Mutations in a two-helix minibinder against a DUF4276 domain-containing protein

The target is a DUF4276 domain-containing protein from Thiotrichaceae.

Target sequence: MANRNVLLVEGASDQKFFKQLLSGLSDIPEIEPKIPRDVDAQIYRNGLQPLYRQLELQLGLLIRGQINKLGVIVDADHSAQTNNGFENRRNQLVELLQKHDFIITTTPEEMNQGECFKHPSGAEIGVWIMPNHQSDGMIEDLFLGSVITEQQLLLGHATTVINNLNEHKNFATHHDSKAKLSTWLAWQKEPGISPSYAYHKGLFKKDNSGFVSITDWLKRVFD

Starting binder sequence: SERKIWIKELEKTAVKIKKSMEKLDKEIVEKGPNSEESKELIKDLEQDLDYLVDVILAIRALKKE

The two are predicted to dock like this:
Amino acid sequence: MANRNVLLVEGASDQKFFKQLLSGLSDIPEIEPKIPRDVDAQIYRNGLQPLYRQLELQLGLLIRGQINKLGVIVDADHSAQTNNGFENRRNQLVELLQKHDFIITTTPEEMNQGECFKHPSGAEIGVWIMPNHQSDGMIEDLFLGSVITEQQLLLGHATTVINNLNEHKNFATHHDSKAKLSTWLAWQKEPGISPSYAYHKGLFKKDNSGFVSITDWLKRVFD
Amino acid sequence: SERKIWIKELEKTAVKIKKSMEKLDKEIVEKGPNSEESKELIKDLEQDLDYLVDVILAIRALKKE
């Protein structure tokens, strides 16, 4: 009988953060945060294709009892970008899961608490689309929304600086949240600390509704 | 059958992972395993190995059916 629990996330920074978050939870089984490895990738990433290939592999292992529980976390990104945004991301994941005979078990009333799916074998998978399983955005929006009160003026300054870059802005607007978070982190006592370390140091409200919601989802998926 | 097709696709993936691991091993040897450049290459090699283990487990599970 398998006792591996797997949480599939997009990349190394996500993996570090979820290792940190999970280590602080006292009533959850051991969970292995895992990232995709694309052996065909060269210079350019093809969106979420490596994650979807990894997800299909993990689904097969789950259905056949090689892993116990599976969760997947992806960013919604922004609906202004082709094939991005909460609805498009959700539809891509639902279509992939239905292809593998998984059926949604989450009611419409519970949808904003993350989604769960069940296979006829009894296998179960959870799906969380950042930031809050409802809206466009990314994990950086969860972090930005959770910054402690004592840091709000500094965060406001970072936001103002980014919004006023105008012709000096070298990054696309869909990266604004990354820029704001990185700027605020660059102004900490140790400049440029990671979000994972900032979480450890207490710069985010761990009891913020965003963290509570995703933590509750994690506990339901990996129960 | 769909199972046989899936097994063949997984076997192709295993070959690609092994080729990636061979390339990484050559680079690690060339740069020296203790160099700063090799630290990232070793992490990539560990990710390839983890992926290969899962692919092998998937193939075994499908053949057992």

The structures and binding effects described here all come from computation; none has been measured in the laboratory.

The first mutant combines valine in place of Leu24 with proline in place of Asp48, and the starting binder serves as the reference. Leu24, on helix 1, makes slight contact with target Arg37; Asp48, on helix 2, forms a salt bridge with the same arginine. The double mutant likely disfavors complex formation, and strongly, so the reference stands. Neither new residue is placed reliably. Proline tends to break helices and cannot replace the lost charge, which may account for the result.

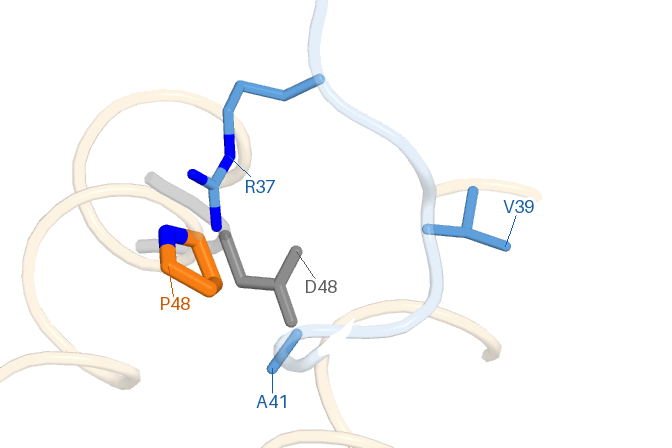
Proline in place of Asp48, with the old side chain in gray, the new one in orange, and target residues Arg37, Val39 and Ala41 in blue. These views use one predicted model apiece and draw its polar contacts as dashes; the text goes by what most predictions agree on, which may be fewer bonds.

The next mutant carries glutamate in place of Lys43 and threonine in place of Val55, both on helix 2. Lys43 has no steady contact with the target, while Val55 rests against target Leu57. Predicted affinity goes up, and the double mutant becomes the reference. Glu43 still touches nothing steadily, and Thr55 only grazes Leu57. Elsewhere, binder Glu2 gains a salt bridge with target Arg64 and binder Trp6 reaches target Arg53 and Glu56, while Lys16 and Ile17 lose their contacts with target Asp40 and Val39. The local contacts do not explain the gain, and the two mutations are not separated.

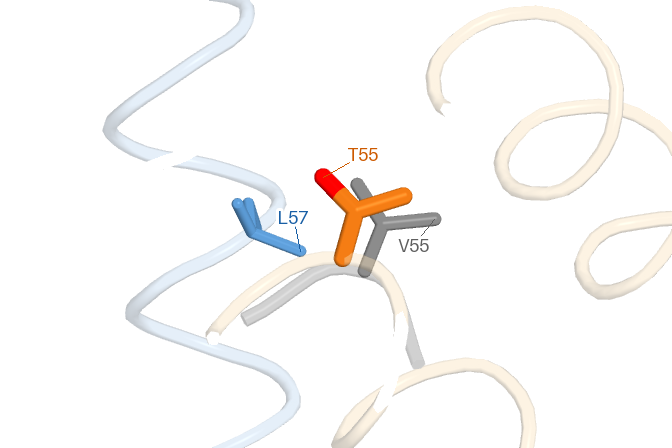
Threonine in place of Val55, with target residue Leu57.

Tryptophan in place of Asp50 is tested alone. Asp50, on helix 2, forms a salt bridge with target Lys34. Once the mutation is made, the binder is predicted to grip the target far more loosely than the reference does, and it is set aside. Trp50 has no reliable position. A large, uncharged ring probably cannot stand in for a small acid beside a lysine.

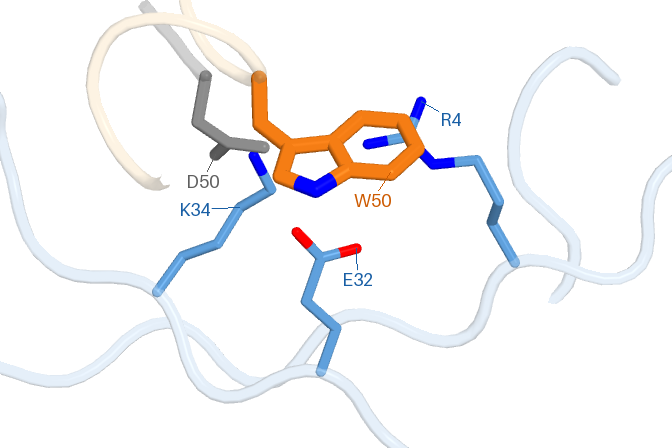
Tryptophan in place of Asp50, with target residues Arg4, Glu32 and Lys34.

Tryptophan in place of Thr13 is then paired with glutamate in place of Gln47. Thr13, on helix 1, contacts target Val39; Gln47, on helix 2, hydrogen-bonds to target Gln15 and lies against Ile35 and Arg37. Against the target, the double mutant is predicted to perform far worse than the reference, which is kept. The model gives no dependable placement for either residue. The bulk of Trp13 may be hard to accommodate, but the share of each mutation is unknown.

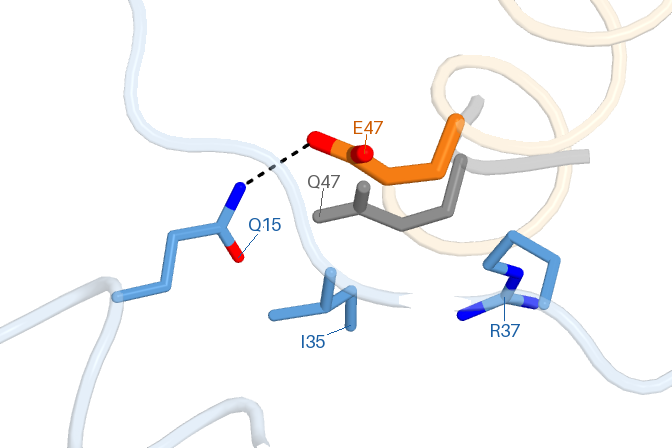
Glutamate in place of Gln47, with target residues Gln15, Ile35 and Arg37.

Another double mutant has serine in place of both Gln47 and Tyr51 on helix 2. Gln47 has the contacts just described, and Tyr51 touches target Arg37, Val39, Gln54 and Leu57. The pair likely disfavors complex formation by a wide margin, and the reference is unchanged. Neither serine is positioned with confidence. Serine is much smaller than either residue, so lost contact surface is a likely cause.

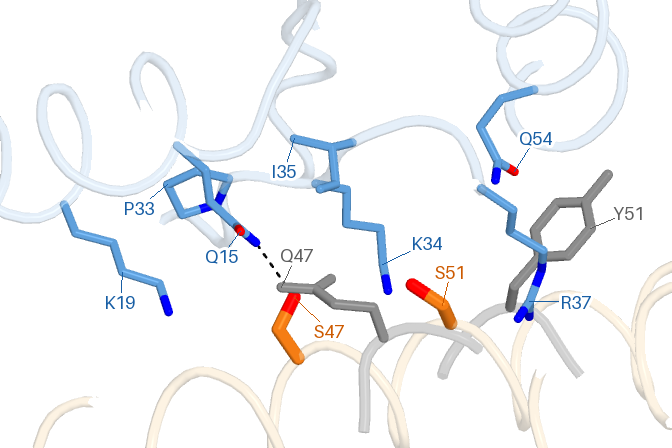
Serine in place of Gln47 and of Tyr51, with target residues Gln15, Lys19, Pro33, Lys34, Ile35, Arg37 and Gln54.

On helix 1, aspartate is placed at both Glu9 and Lys12. Glu9 forms a salt bridge with target Arg53 and also contacts Val39, which Lys12 touches too. Predicted affinity drops sharply, and the mutant is not carried forward. Asp9 keeps the salt bridge but loses Val39. Asp12 still reaches Val39, yet now sits near target Asp40, where repulsion between like charges may contribute.

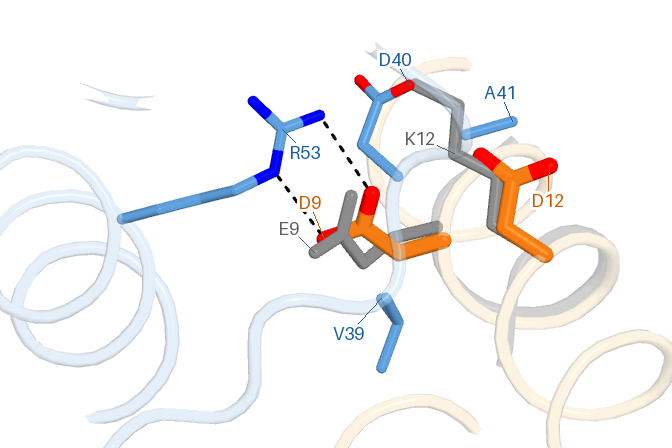
Aspartate in place of Glu9 and of Lys12, with target residues Val39, Asp40, Ala41 and Arg53.

Methionine in place of Lys12 is combined with phenylalanine in place of Tyr51. Lys12 contacts target Val39; Tyr51 spans Arg37, Val39, Gln54 and Leu57. Once both mutations are made, the binder is predicted to grip the target much more loosely than the reference does, and the reference remains. Met12 gains contacts with target Asp40 and Ile43, but Phe51 keeps only Arg37 and Gln54. Contacts made by Glu2, Trp6 and Glu9 are lost as well. Losing the tyrosine hydroxyl may matter, though the pairing leaves this open.

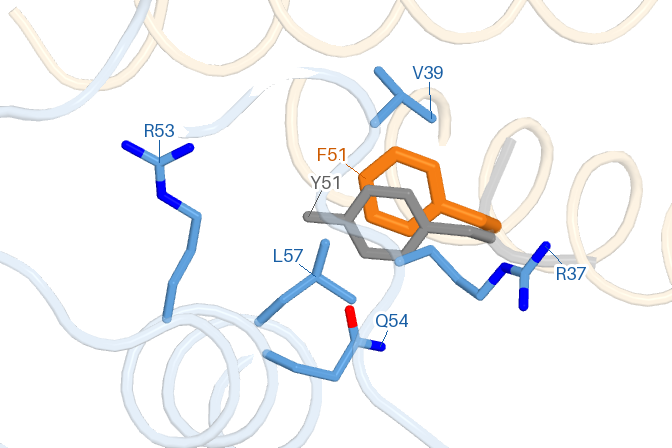
Phenylalanine in place of Tyr51, with target residues Arg37, Val39, Arg53, Gln54 and Leu57.

Proline in place of Lys16 comes with alanine in place of Leu62. The Lys16 side chain hydrogen-bonds to the backbone of target Asp38 and contacts Val39, although it lies near the like charge of Arg37; Leu62, on helix 2, touches target Arg64. Against the target, the double mutant is predicted to perform far worse than the reference, which is retained. Neither replacement is placed reliably. A proline within helix 1 probably disturbs the helix.

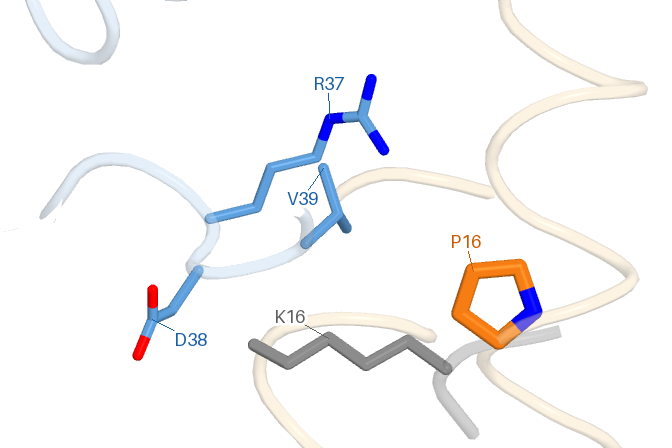
Proline in place of Lys16, with target residues Arg37, Asp38 and Val39.

Asparagine in place of Asp44 is joined to phenylalanine in place of Tyr51. Asp44 forms a salt bridge with target Arg37, and Tyr51 has the four contacts listed above. The pair likely disfavors complex formation strongly, so it is dropped. Asn44 reaches Arg37 only through a backbone hydrogen bond, and Phe51 loses Val39 while keeping the other three. Loss of the acid's charge beside an arginine is a plausible cause, but Phe51 may contribute.

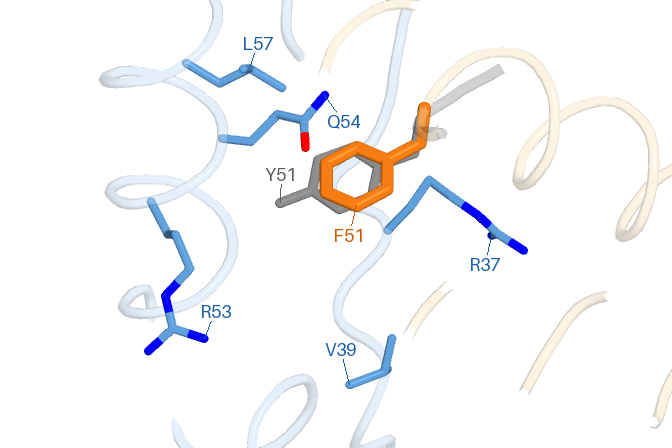
Phenylalanine in place of Tyr51 in the mutant that also carries Asn44, with target residues Arg37, Val39, Arg53, Gln54 and Leu57.

Proline in place of Leu41 is tested with serine in place of Asp50. Leu41, on helix 2, has no steady target contact; Asp50 holds its salt bridge with target Lys34. Predicted affinity falls by a large amount, and the reference stays in place. Pro41 still touches nothing steadily, and Ser50 exchanges the salt bridge for a hydrogen bond to Lys34. Helix disruption by proline is one plausible reason, with the lost charge another.

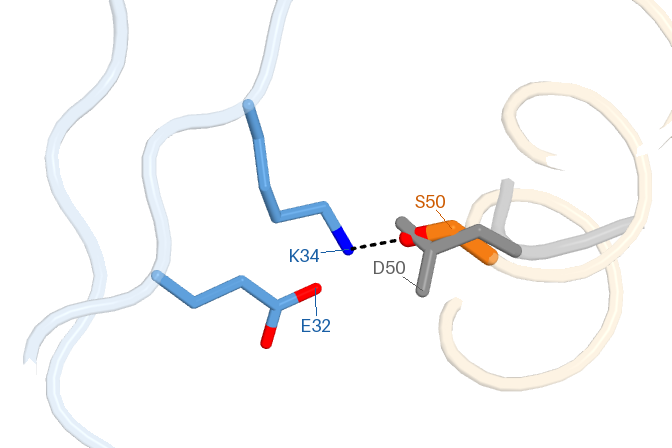
Serine in place of Asp50, with target residues Glu32 and Lys34.

Leucine in place of Ala58 is a single mutation on helix 2. Ala58 makes only slight contact with target Leu57 and Leu61. Once it is made, the binder is predicted to grip the target more tightly than the reference does, and this mutant becomes the new reference. Leu58 lies firmly against target Leu57, Gly60 and Leu61, although Glu9 loses Val39. The larger nonpolar side chain likely fills space beside the target's leucines.

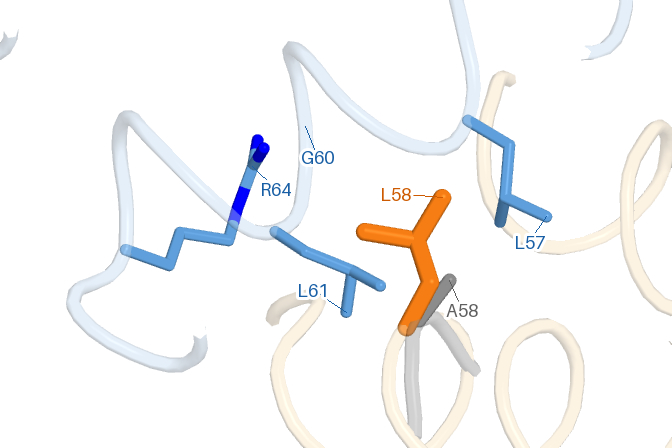
Leucine in place of Ala58, with target residues Leu57, Gly60, Leu61 and Arg64.

Asparagine in place of Gln47 is combined with leucine in place of Ala61. Gln47 hydrogen-bonds to target Gln15 and contacts Ile35 and Arg37; Ala61 touches target Arg64. Against the target, the double mutant is predicted to perform on a par with the reference, which is kept. Asn47 retains Ile35 and Arg37 without the hydrogen bond, while Leu61 adds target Gln66. Gains and losses may offset each other.

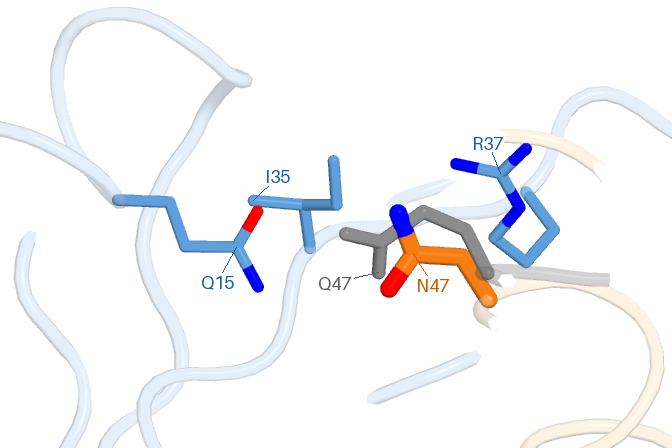
Asparagine in place of Gln47, with target residues Gln15, Ile35 and Arg37.

Asparagine at Gln47 next accompanies serine at Asp50. Before mutation, Gln47 has the same contacts as above and Asp50 pairs with target Lys34. The double mutant likely leaves complex formation unaffected, and the reference does not change. Asn47 keeps all three contacts, and Ser50 hydrogen-bonds to target Glu32 and Lys34. These polar contacts may compensate for the lost charge.

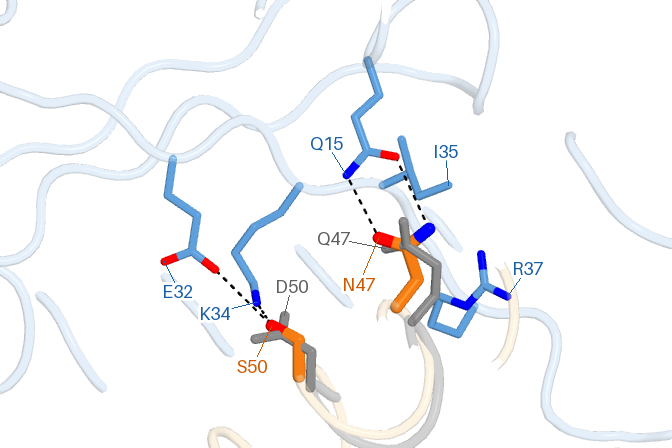
Asparagine in place of Gln47 and serine in place of Asp50, with target residues Gln15, Glu32, Lys34, Ile35 and Arg37.

Glutamine in place of Ser20 is paired with leucine in place of Ala61. Ser20, on helix 1, has no steady target contact, and Ala61 touches target Arg64. Predicted affinity goes up, and the double mutant becomes the reference. Gln20 grazes target Arg37, Asp38 and Val39; Leu61 contacts Arg64 and Gln66. Lys16 regains its salt bridge with target Asp40, Ile17 returns to Val39, and Trp6 moves from Arg53 and Glu56 to His100. Longer side chains at both positions may add contact, but their shares are unresolved.

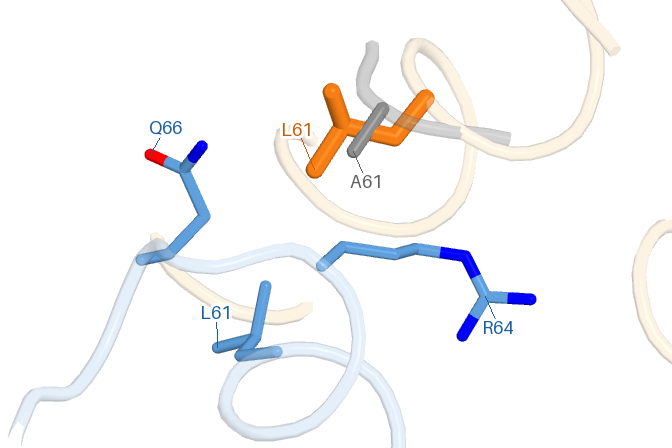
Leucine in place of Ala61, with target residues Leu61, Arg64 and Gln66.

The pair of asparagine at Gln47 and serine at Asp50 is repeated on this new reference. Gln47 still contacts target Gln15, Ile35 and Arg37; Asp50 pairs with Lys34 but also lies near the like charge of Glu32. Once both mutations are made, the binder is predicted to grip the target about as tightly as the reference does, so nothing is carried forward. Asn47 keeps its contacts and Ser50 hydrogen-bonds to Lys34. Losing both the attraction to Lys34 and the repulsion from Glu32 may roughly balance.

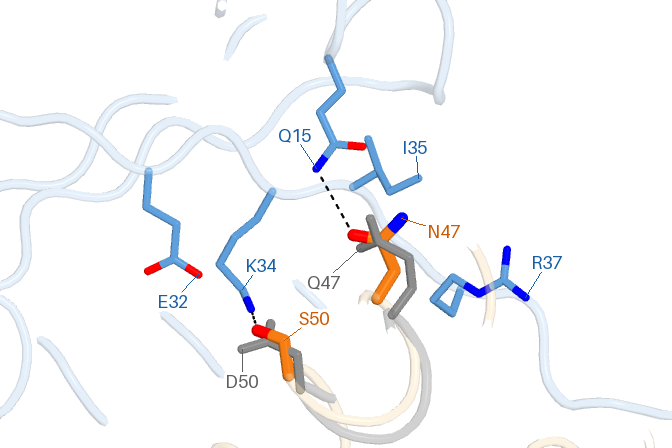
Asparagine in place of Gln47 and serine in place of Asp50 on the later reference, with target residues Gln15, Glu32, Lys34, Ile35 and Arg37.

Glutamate in place of Asp54 is tested alone on helix 2. Asp54 forms salt bridges with target Arg4 and Lys34, hydrogen-bonds to Gln58, and contacts Leu57 and Leu61. Against the target, the mutant is predicted to perform on a par with the reference, which is retained. Glu54 keeps Lys34, Gln58 and Leu61 but loses Arg4 and Leu57. The preserved negative charge probably sustains much of the interaction.

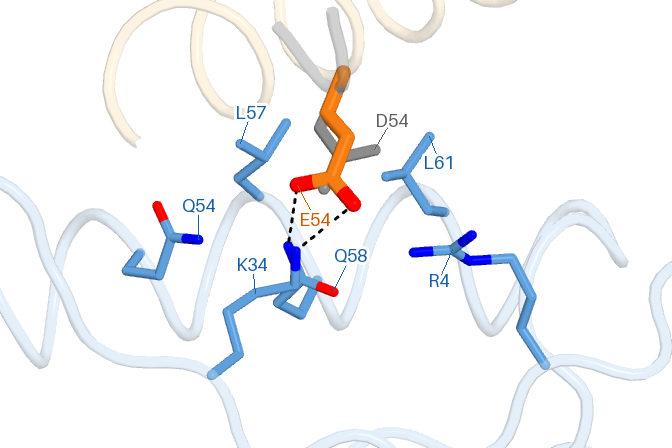
Glutamate in place of Asp54, with target residues Arg4, Lys34, Gln54, Leu57, Gln58 and Leu61.

Methionine in place of Asp25 is combined with asparagine in place of Gln47. Asp25, on helix 1, has no steady target contact; Gln47 has its usual three. The double mutant likely leaves complex formation unaffected, and the reference stands. Met25 remains without steady contact, and Asn47 loses Gln15 but keeps Ile35 and Arg37. Asparagine is similarly polar, which may explain why it is tolerated.

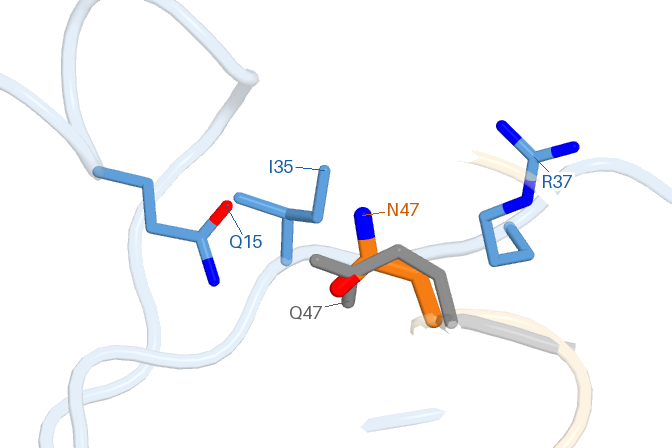
Asparagine in place of Gln47 in the mutant that also carries Met25, with target residues Gln15, Ile35 and Arg37.

Alanine in place of Leu62 is made as a single mutation. Leu62, near the end of helix 2, makes slight contact with target Arg64. Predicted affinity goes down, and the mutation is not adopted. Ala62 touches Arg64 just as lightly, so the local contact does not explain the loss. Farther away, Lys16 and Ile17 lose target Asp40 and Val39, and Trp6 leaves His100 for Arg53 and Glu56.

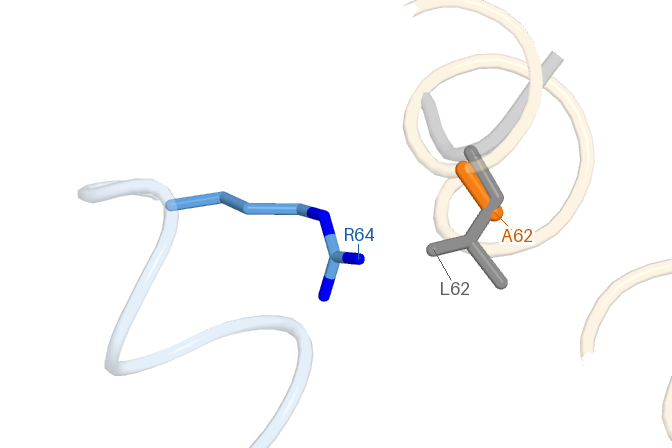
Alanine in place of Leu62, with target residue Arg64.

The best design overall is therefore the mutant that introduced Gln20 and Leu61. It also carries Glu43, Thr55 and Leu58, and is predicted to bind far better than the starting binder.

Final binder sequence: SERKIWIKELEKTAVKIKKQMEKLDKEIVEKGPNSEESKELIEDLEQDLDYLVDTILLIRLLKKE

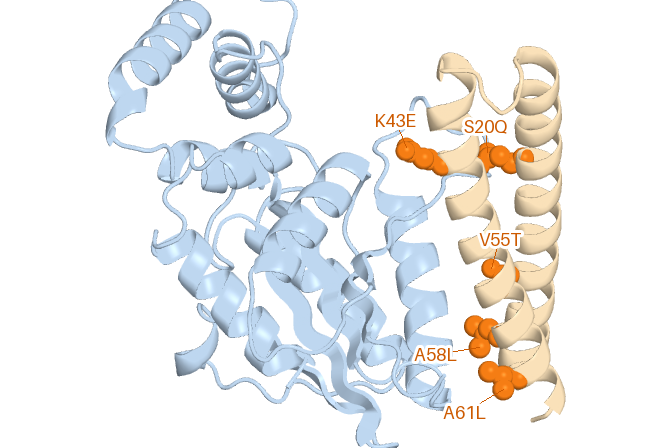
The whole final complex, with the target in pale blue, the binder in pale orange, and the side chains that differ from the starting binder as orange spheres.

The predictions favor a binder whose helix 2 presents acids to the target's basic residues: Asp44 and Asp48 to Arg37, and Asp50 and Asp54 to Lys34, with Asp54 also reaching Arg4. Glutamate is tolerated at 54. Serine at 50 is tolerated alongside Asn47, but tryptophan there is strongly disfavored. Position 47 calls for a polar amide, either glutamine or asparagine; glutamate and serine appear only in poor double mutants. Tyr51 is best kept, since every mutant that changes it fares far worse, though always with a second mutation. Leucine at 58 suits the nonpolar surface around target Leu57 and Leu61, and is the clearest single gain. Leu61 may help near Arg64 and Gln66, but it is neutral with Asn47 and favorable only with Gln20. Leu62 is worth keeping despite its slight contact. On helix 1, Lys16 complements target Asp40, and an acid at position 12 risks repulsion there. Proline within either helix is best avoided: all three mutants containing it are predicted to be far worse, although none tests it alone.